User: The target is a SAM-dependent methyltransferase from Cytophaga.

Target sequence: MSSNTDPLGTAIIDYLNQTNDPIITVESNLTEPDEIPVRYLFRNKSEMPEKELFALSKAEGRILDVGAGAGAHARILQDENKLVVALDNSAKCCEAMKKQGIKHVVCEDFFTYSDNEKFDTIFLFMNGFGIAGTIDNLEPFLIKCKSLLKPNGKIIGESADIIYLFEEEDGSVNININGKYHGEILYQMSYRNELSGWFPWLYVSVDILTDIAEKAGLKQVDLYEGMDSDYVICLQNQG

Starting nanobody, numbered sequentially: QVQLQESGGGLVQPGGSLRLSCAASGTSFFIFNAGWYRQAPGKERELVASIILLGFTKYAESVEGRFTISRDNVKNTLYLQMNSLKPEDTAMYYCRDGSFDSWGQGTQVTVSS

Predicted complex (target, then binder):
């Protein structure tokens, strides 16, 4: 049996082929397993939460959607006549986006992707700062984002602060002091008999993100704070 | 628009258990941010438990260790398992879909000695 490798992409393709009503299981090092119904990844604008509508409202110029997945956001942007490049490293996600008529799909790893034509907007939807994986990689990740931005271009991205998961009943905070930031999570996705393997995903507080962003030459110019420690931040390229 | 319907409330002795359910209709999404809130007479509505992101839970300190929030995305149902109930837990309990800021009509929980 091959060890496989892209349960999210397989589930997305199954959904498009109307094979079933796929559900992805997500495990983490901190939580009980949770489920993502794949139909959510195909949601339309009226089905999106306020934070995503805030993010979409900030779209300007030439747009890069990083980790575009099934293409829910890229599809909306394209339907509104925006110039969007949908980037994902999953061949199956990219196939799904092309089948849905998304015009500019790039199937590449973000860290190796380059484009001579820079972007006015880079989107990081659905906790997309998590692509950095670890706090130590956040600055290099932001520098990579900046290298793809025009002067005054913006990153519009989502994350959350999960510090409350480490609070004890007496009010103390039990943070791992082994050099790891508490927002560094390990996830594994599964679908049918495919496993992604464990991969890192970063959740980062606004304060830490803005401090590191300033070192990379990016300034916070807007912020939407959700009710559950989640947020969408706009970071502007300072040149 | 999401329509939410709670059930499972009732009268229970201190130390007892109840399981609340919240069924969603009009949309299928309890995916990211959902929760249970409660309001005792004369008090503000307060968070009891929530599930955010991909399975991260948050509990009010007064219920931690006794209550467990869960969801079943196939049935589109949010649950609250309430154990070791105390008179202080008496309240109207509401479910909420944080993505669309939708509330149920509530289910009464009464814990009387």
């Amino acid at each position: 049996m091959s060890s496989n490798t892209d349960p999210l992409g397989t589930a997305i393709i199954d959904y498009l082929n109307q094979t079933n009503d796929p559900i992805i299981t997500v495990e983490s090092n901190l939580t009980e397993p949770d489920e993502i119904p794949v139909r959510y990844l195909f949601r339309n604008k009226s089905e999106m939460p306020e934070k995503e509508l805030f993010a979409l409202s900030k779209a300007e110029g030439r747009i890069l959607d990083v980790g575009a997945g099934a293409g829910a956001h890229a599809r909306i942007l394209q339907d509104e006549n925006k110039l969007v490049v949908a980037l994902d490293n999953s061949a199956k996600c990219c196939e799904a986006m092309k089948k849905q008529g998304i015009k500019h799909v790039v199937c590449e790893d973000f860290f190796t992707y380059s484009d001579n034509e820079k972007f006015d907007t880079i989107f990081l939807f659905m906790n997309g700062f998590g692509i950095a994986g670890t706090i130590d990689n956040l600055e290099p990740f932001l520098i990579k984002c900046k290298s793809l931005l025009k002067p005054n271009g913006k990153i519009i991205g989502e994350s959350a602060d999960i510090i409350y998961l480490f609070e004890e009943e007496d009010g103390s905070v039990n943070i791992n002091i082994n050099g790891k930031y508490h927002g560094e999570i390990l996830y594994q996705m599964s679908y049918r008999n495919e496993l992604s393997g464990w991969f890192p995903w970063l959740y980062v507080s606004v304060d830490i993100l803005t401090d590191i962003a300033e070192k990379a030459g990016l300034k916070q110019v807007d912020l939407y704070e959700g009710m559950d420690s989640d947020y969408v931040i706009c970071l502007q390229n300072q040149g | 628009q999401v329509q939410l319907q709670e059930s499972g409330g009732g009268l229970v002795q201190p130390g007892g258990s109840l399981r609340l359910s919240c069924a969603a209709s009009g949309t299928s999404f309890f995916i990211f941010n959902a929760g249970w809130y409660r309001q005792a007479p004369g008090k503000e509505r307060e968070l009891v438990a929530s599930i955010i992101l991909l399975g991260f839970t948050k509990y009010a300190e007064s219920v931690e260790g006794r209550f467990t929030i869960s969801r079943d995305n196939v049935k589109n149902t949010l649950y609250l398992q309430m154990n070791s109930l105390k008179p202080e837990d008496t309240a109207m309990y509401y479910c909420r879909d944080g993505s669309f800021d939708s509330w149920g009509q509530g289910t009464q929980v009464t814990v009387s000695s």

Expert: All structures and binding effects here come from computation, not measurement.

User: Take the nanobody mutations isoleucine 52 to asparagine and threonine 57 to valine. Ile52 rests against target Tyr164 and Asp228, while Thr57 grazes Leu165. Would this variant bind better or worse than the start?

Expert: Far worse, by prediction, so the start remains the template. No reliable binding arrangement emerges. Losing hydrophobic contact with Tyr164 may hurt, though either mutation could be responsible.

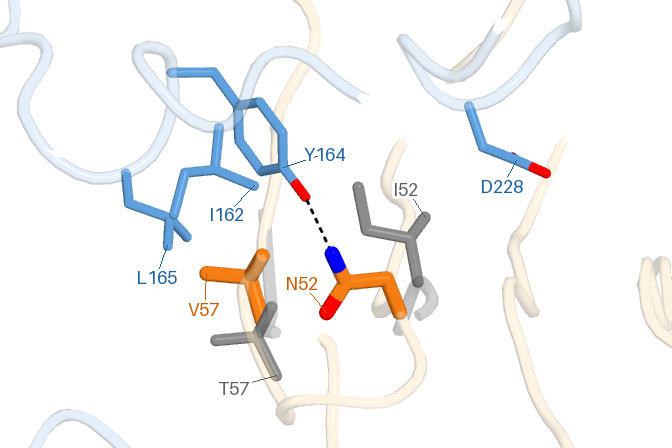
Isoleucine 52 to asparagine and threonine 57 to valine near target Tyr164, Leu165 and Asp228, with old side chains gray, new ones orange and target residues blue. Dashes in these pictures mark polar contacts in a single prediction; the text counts only contacts that most of the models share.

User: How would binding shift with phenylalanine 29 to tyrosine and leucine 54 to proline? Phe29 contacts target Arg39, Tyr40 and Glu47; Leu54 contacts Ile36 and Tyr187.

Expert: It is predicted to strengthen, making this the template. Tyr29 keeps target Arg39 and Tyr40, and Pro54 sits against Asp34 and Ile36. Proline may stiffen the CDR2 loop in a useful shape, but its contribution isn't isolated.

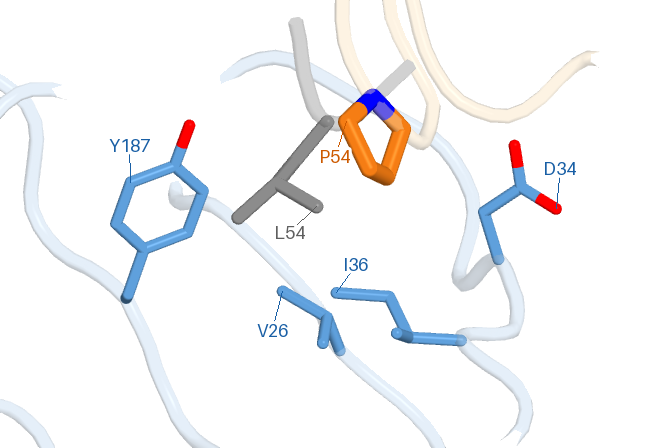
Leucine 54 to proline beside target Asp34, Ile36 and Tyr187.

User: Would glycine 55 to aspartate with serine 99 to valine make the binder better? Gly55's backbone hydrogen-bonds to target Asp34, and Ser99 brushes Pro49 and Glu50.

Expert: Probably not; it looks far worse, and the template stays. The complex can't be modelled with confidence. An aspartate next to the target's Asp34 could plausibly be repelled.

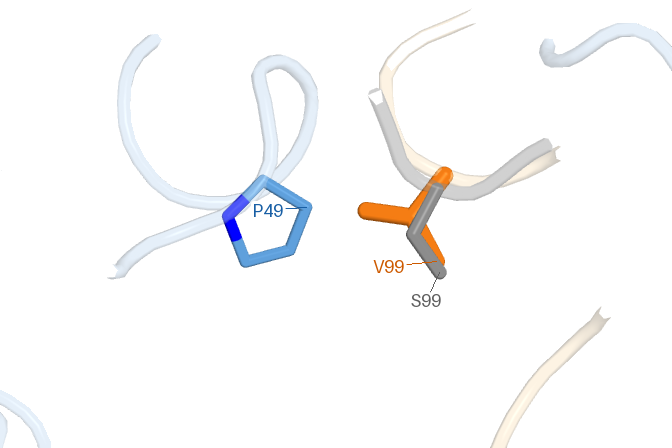
Serine 99 to valine near target Pro49, with the variant overlaid on the earlier design's pose.

User: Would I regret ordering leucine 53 to threonine with arginine 96 to lysine? Leu53 touches target Tyr203; Arg96 touches Met227 and forms a salt bridge with Asp228.

Expert: Probably; predicted binding gets much worse, so neither is kept. There is no dependable structure to inspect. Threonine offers less hydrophobic surface and lysine a shorter reach, and either might matter.

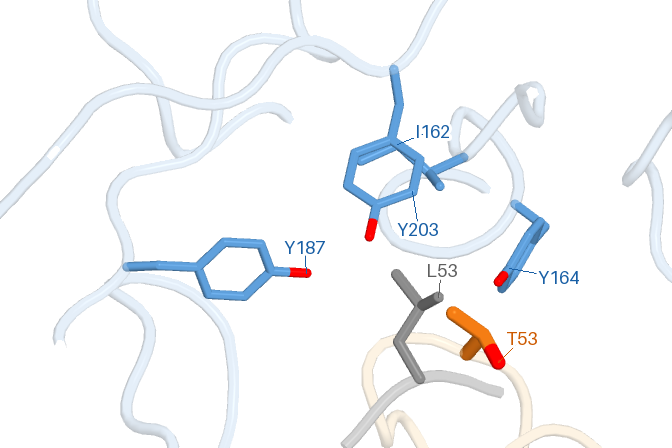
Leucine 53 to threonine near target Tyr187 and Tyr203.

User: Would glycine 55 to lysine with phenylalanine 100 to methionine bind better or worse than the template? Gly55 has its backbone bond to target Asp34, and Phe100 lies against Glu47, Met48 and Pro49.

Expert: Better, in the prediction, and it becomes the template. The nanobody shifts position. Lys55 contacts target Pro33 and Asp34 and hydrogen-bonds to Pro33's backbone, while Met100 retains Met48 and Pro49. Positive charge may suit this acidic stretch, although the pair shares the credit.

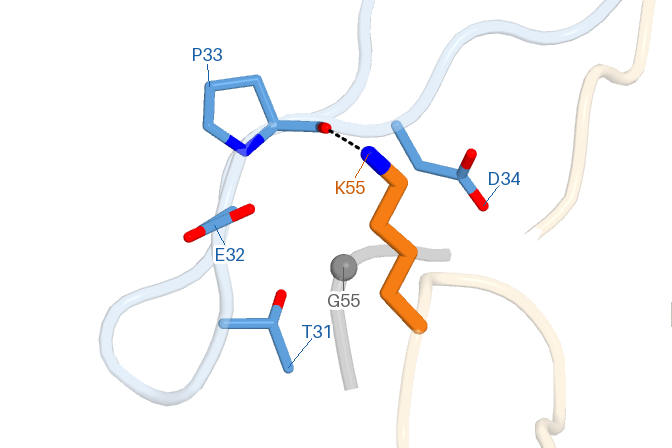
Glycine 55 to lysine beside target Glu32, Pro33 and Asp34.

User: How would binding respond to serine 28 to tyrosine and arginine 96 to leucine? Ser28 skims target Glu47, and Arg96 leans on Met227.

Expert: It would probably not shift, so the template stands. Tyr28 covers target Glu47, Met48 and Pro49, but Leu96 hardly reaches Met227, and the nanobody's Ser99 loses its backbone bond with target Glu50. Gains and losses may cancel.

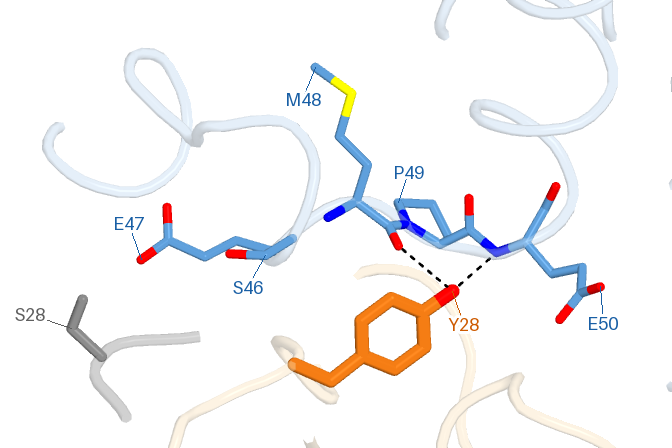
Serine 28 to tyrosine near target Glu47, Met48 and Pro49, with the old binder overlaid on the new pose.

User: Would serine 28 to histidine with lysine 58 to methionine improve the binder? Ser28 has only that faint contact with target Glu47, and Lys58 lies on Tyr164.

Expert: Probably not; it looks much worse and is dropped. No trustworthy complex is predicted. Since position 28 seems to accommodate tyrosine, suspicion leans toward losing Lys58, whose charge may complement this acidic target.

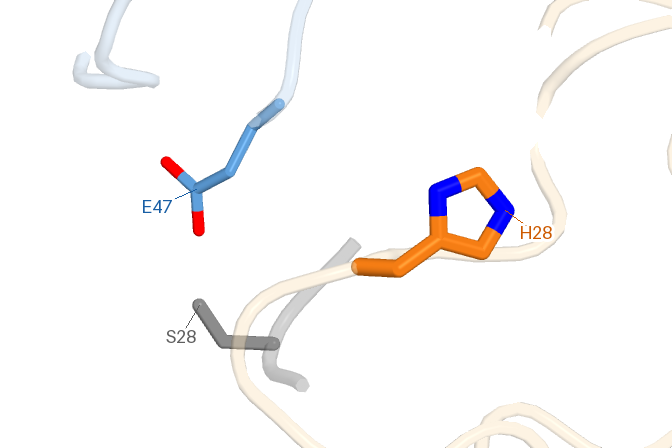
Serine 28 to histidine near target Glu47.

User: Is isoleucine 52 to valine with phenylalanine 56 to histidine an order I'd regret? Ile52 meets target Asp228; Phe56 nestles among Thr31, Ile162, Leu165 and Tyr203.

Expert: Probably; computed binding falls sharply, leaving the template unchanged. The nanobody's placement is uncertain. Polar histidine likely suits that largely hydrophobic pocket poorly, and valine also removes some bulk.

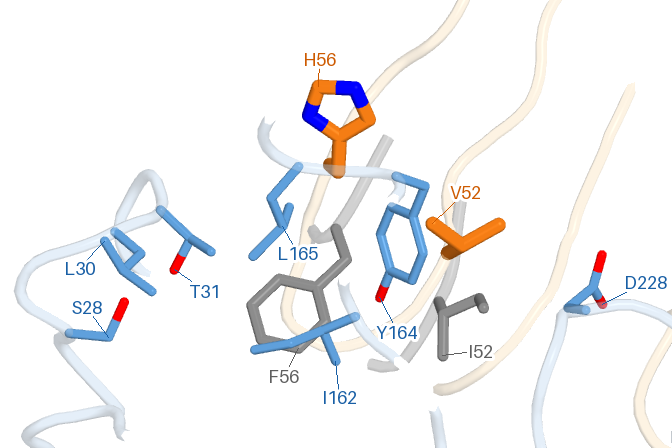
Phenylalanine 56 to histidine and isoleucine 52 to valine near target Thr31, Ile162, Leu165 and Asp228.

User: Would phenylalanine 32 to tyrosine with lysine 55 to arginine beat the template? Phe32 touches target Pro37 and Tyr40; Lys55 touches Asp34 and Pro33, bonding to the latter's backbone.

Expert: No, it is predicted to bind worse and isn't kept. Tyr32 trades target Pro37 for Pro49 and hydrogen-bonds to Arg43 and Glu52. Arg55 keeps the backbone bond and reaches Glu32. These favorable-looking contacts don't explain the decline.

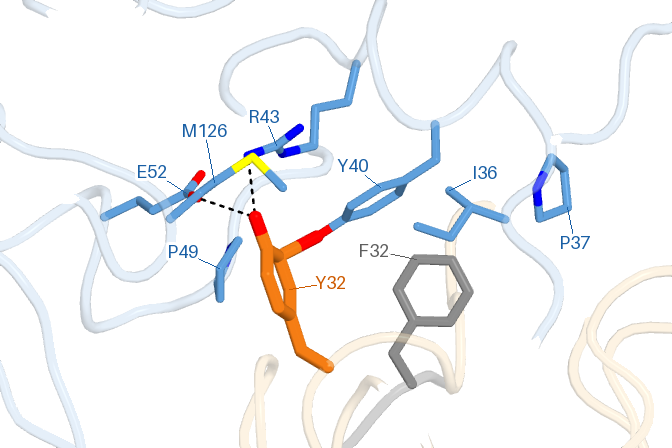
Phenylalanine 32 to tyrosine among target Tyr40, Arg43, Pro49 and Glu52.

User: What happens to binding with phenylalanine 32 to methionine and serine 50 to asparagine? Phe32 sits on target Pro37 and Tyr40, and Ser50 just reaches Asp228.

Expert: It would probably stay about level, so the template holds. Met32 preserves both contacts and adds target Ile36, while Asn50 hydrogen-bonds to Asp228. Position 32 apparently doesn't require an aromatic ring.

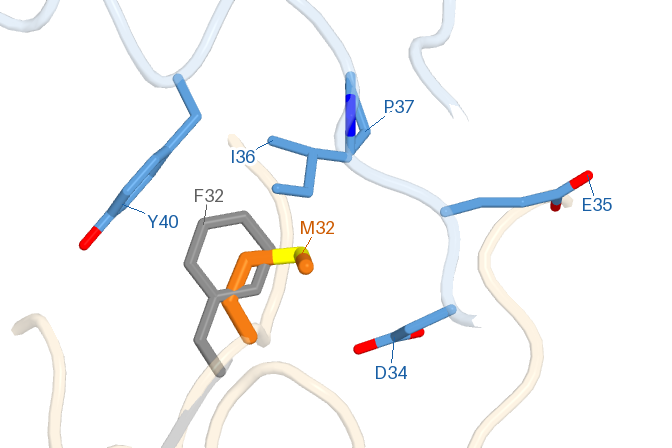
Phenylalanine 32 to methionine beside target Ile36, Pro37 and Tyr40.

User: Would glycine 98 to methionine with serine 99 to valine help? Gly98 grazes target Met227; Ser99 contacts Pro49 and shares a backbone hydrogen bond with Glu50.

Expert: Probably not; it looks worse, and both are discarded. Met98 meets target Asp228, and Val99 keeps Pro49 but loses the hydrogen bond. Bulkier residues may distort this part of CDR3.

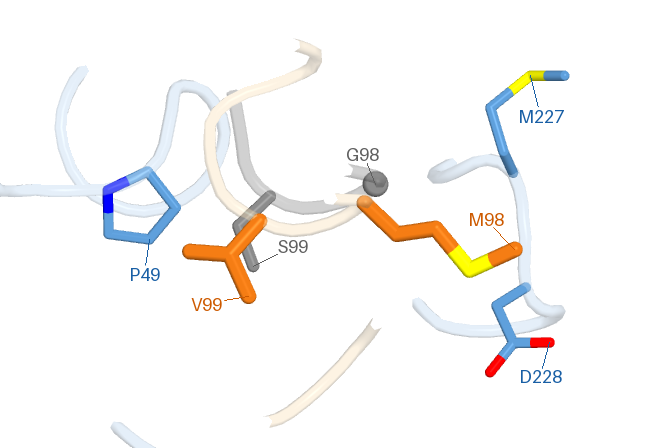
Serine 99 to valine and glycine 98 to methionine near target Pro49, Met227 and Asp228.

User: Would I regret ordering phenylalanine 32 to asparagine with leucine 53 to phenylalanine? Phe32 contacts target Pro37 and Tyr40, and Leu53 now contacts Ile36.

Expert: No, predicted binding improves, and this becomes the template. Asn32 only brushes target Tyr40 and Pro49, while Phe53 spans Val26, Asp34 and Ile36. The nanobody's Asn33 also gains a hydrogen bond to target Asp230. The ring may fill the space near Val26 better, though neither mutation is tested alone.

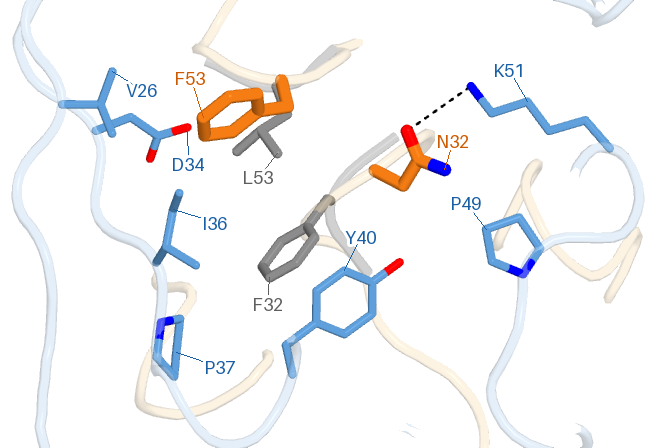
Leucine 53 to phenylalanine and phenylalanine 32 to asparagine near target Val26, Asp34, Ile36 and Tyr40.

User: Would isoleucine 52 to proline with phenylalanine 53 to leucine bind better or worse? Ile52 touches target Asp228; Phe53 covers Val26, Asp34 and Ile36.

Expert: Worse than the template, by prediction, so it is set aside. Pro52 still touches target Asp228, but Leu53 loses Val26. That fits a preference for the larger ring, although proline could also strain the loop.

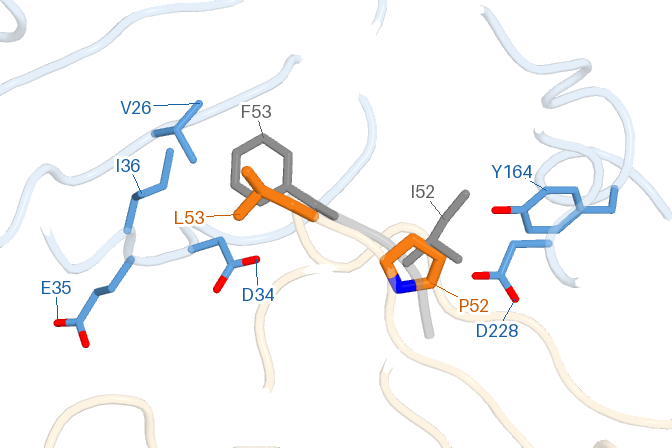
Phenylalanine 53 to leucine and isoleucine 52 to proline near target Val26, Ile36 and Asp228.

User: How would binding shift with phenylalanine 56 to leucine and threonine 57 to leucine? Phe56 contacts target Leu30, Thr31, Ile162, Leu165 and Tyr203; Thr57 skims Tyr164 and Leu165.

Expert: It would likely weaken, so the template stays. Leu56 retains only target Tyr203, and Leu57 remains peripheral. Hydrophobicity alone seems insufficient here without the ring's breadth.

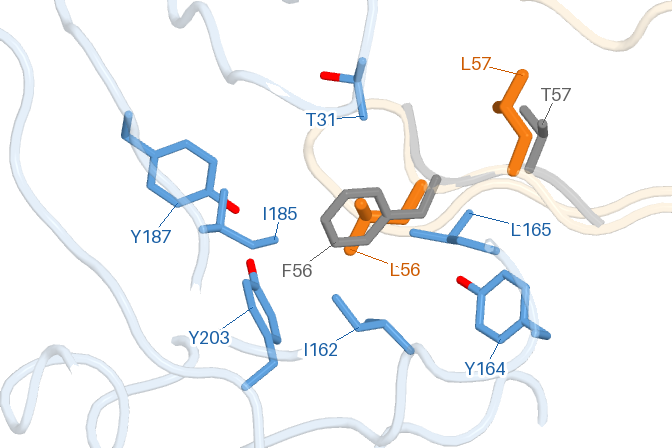
Phenylalanine 56 to leucine and threonine 57 to leucine near target Ile162, Leu165 and Tyr203.

User: Would asparagine 32 to glutamine with phenylalanine 56 to isoleucine make a better binder? Asn32 lightly touches target Tyr40 and Pro49, and Phe56 fills the pocket around Ile162 and Leu165.

Expert: Probably not; it looks far worse and isn't adopted. Gln32 hydrogen-bonds to target Tyr40, but Ile56 keeps only Leu165. The nanobody shifts, and its Tyr29 loses target Tyr40. An underfilled pocket is a plausible cause.

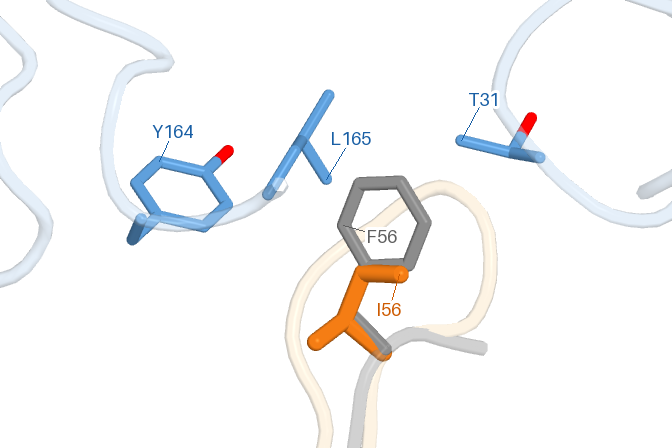
Phenylalanine 56 to isoleucine near target Thr31, Tyr164 and Leu165, with the old binder overlaid on the new pose.

User: Which design is best overall?

Expert: The template carrying Tyr29, Asn32, Phe53, Pro54, Lys55 and Met100. It is predicted to bind far better than the start, with a confidently modelled interface.

Final sequence: QVQLQESGGGLVQPGGSLRLSCAASGTSYFINNAGWYRQAPGKERELVASIIFPKFTKYAESVEGRFTISRDNVKNTLYLQMNSLKPEDTAMYYCRDGSMDSWGQGTQVTVSS

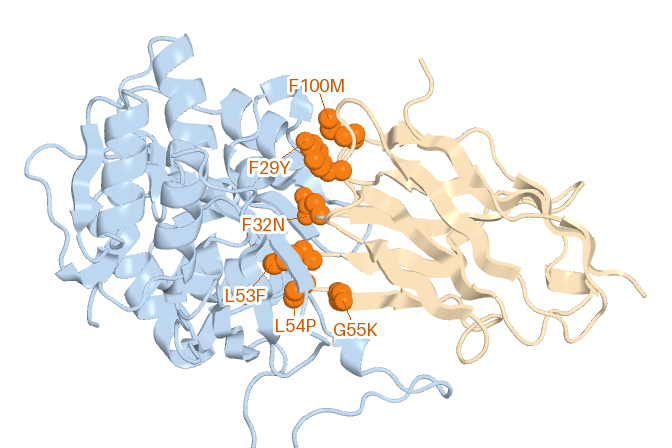
The whole final complex, target pale blue and binder pale orange, with side chains that differ from the start as orange spheres.

User: What does this target want from a binder?

Expert: The predictions favor a CDR2 with broad aromatic side chains: Phe56 in the target's pocket around Ile162, Leu165 and Tyr203, and Phe53 against its Val26 and Ile36. Alongside them, they favor Ile52, Pro54 and Lys55, the last facing the target's acidic stretch at Glu32 and Asp34. Lys58 on target Tyr164 and the Arg71 salt bridge to target Asp34 also look worth keeping.

Beyond CDR2, the nanobody's Tyr29 engages target Arg39, Tyr40 and Glu47, its Asn33 hydrogen-bonds to target Asp228 and Asp230, and its Ser99 and Met100 hold the target's Met48 to Glu50 stretch.

The predictions argue against smaller or polar residues at binder positions 52, 53 and 56, negative charge at 55, and added bulk at 98 and 99. Because every variant pairs two mutations, these preferences remain inferences, and extra contacts alone don't guarantee better predicted binding.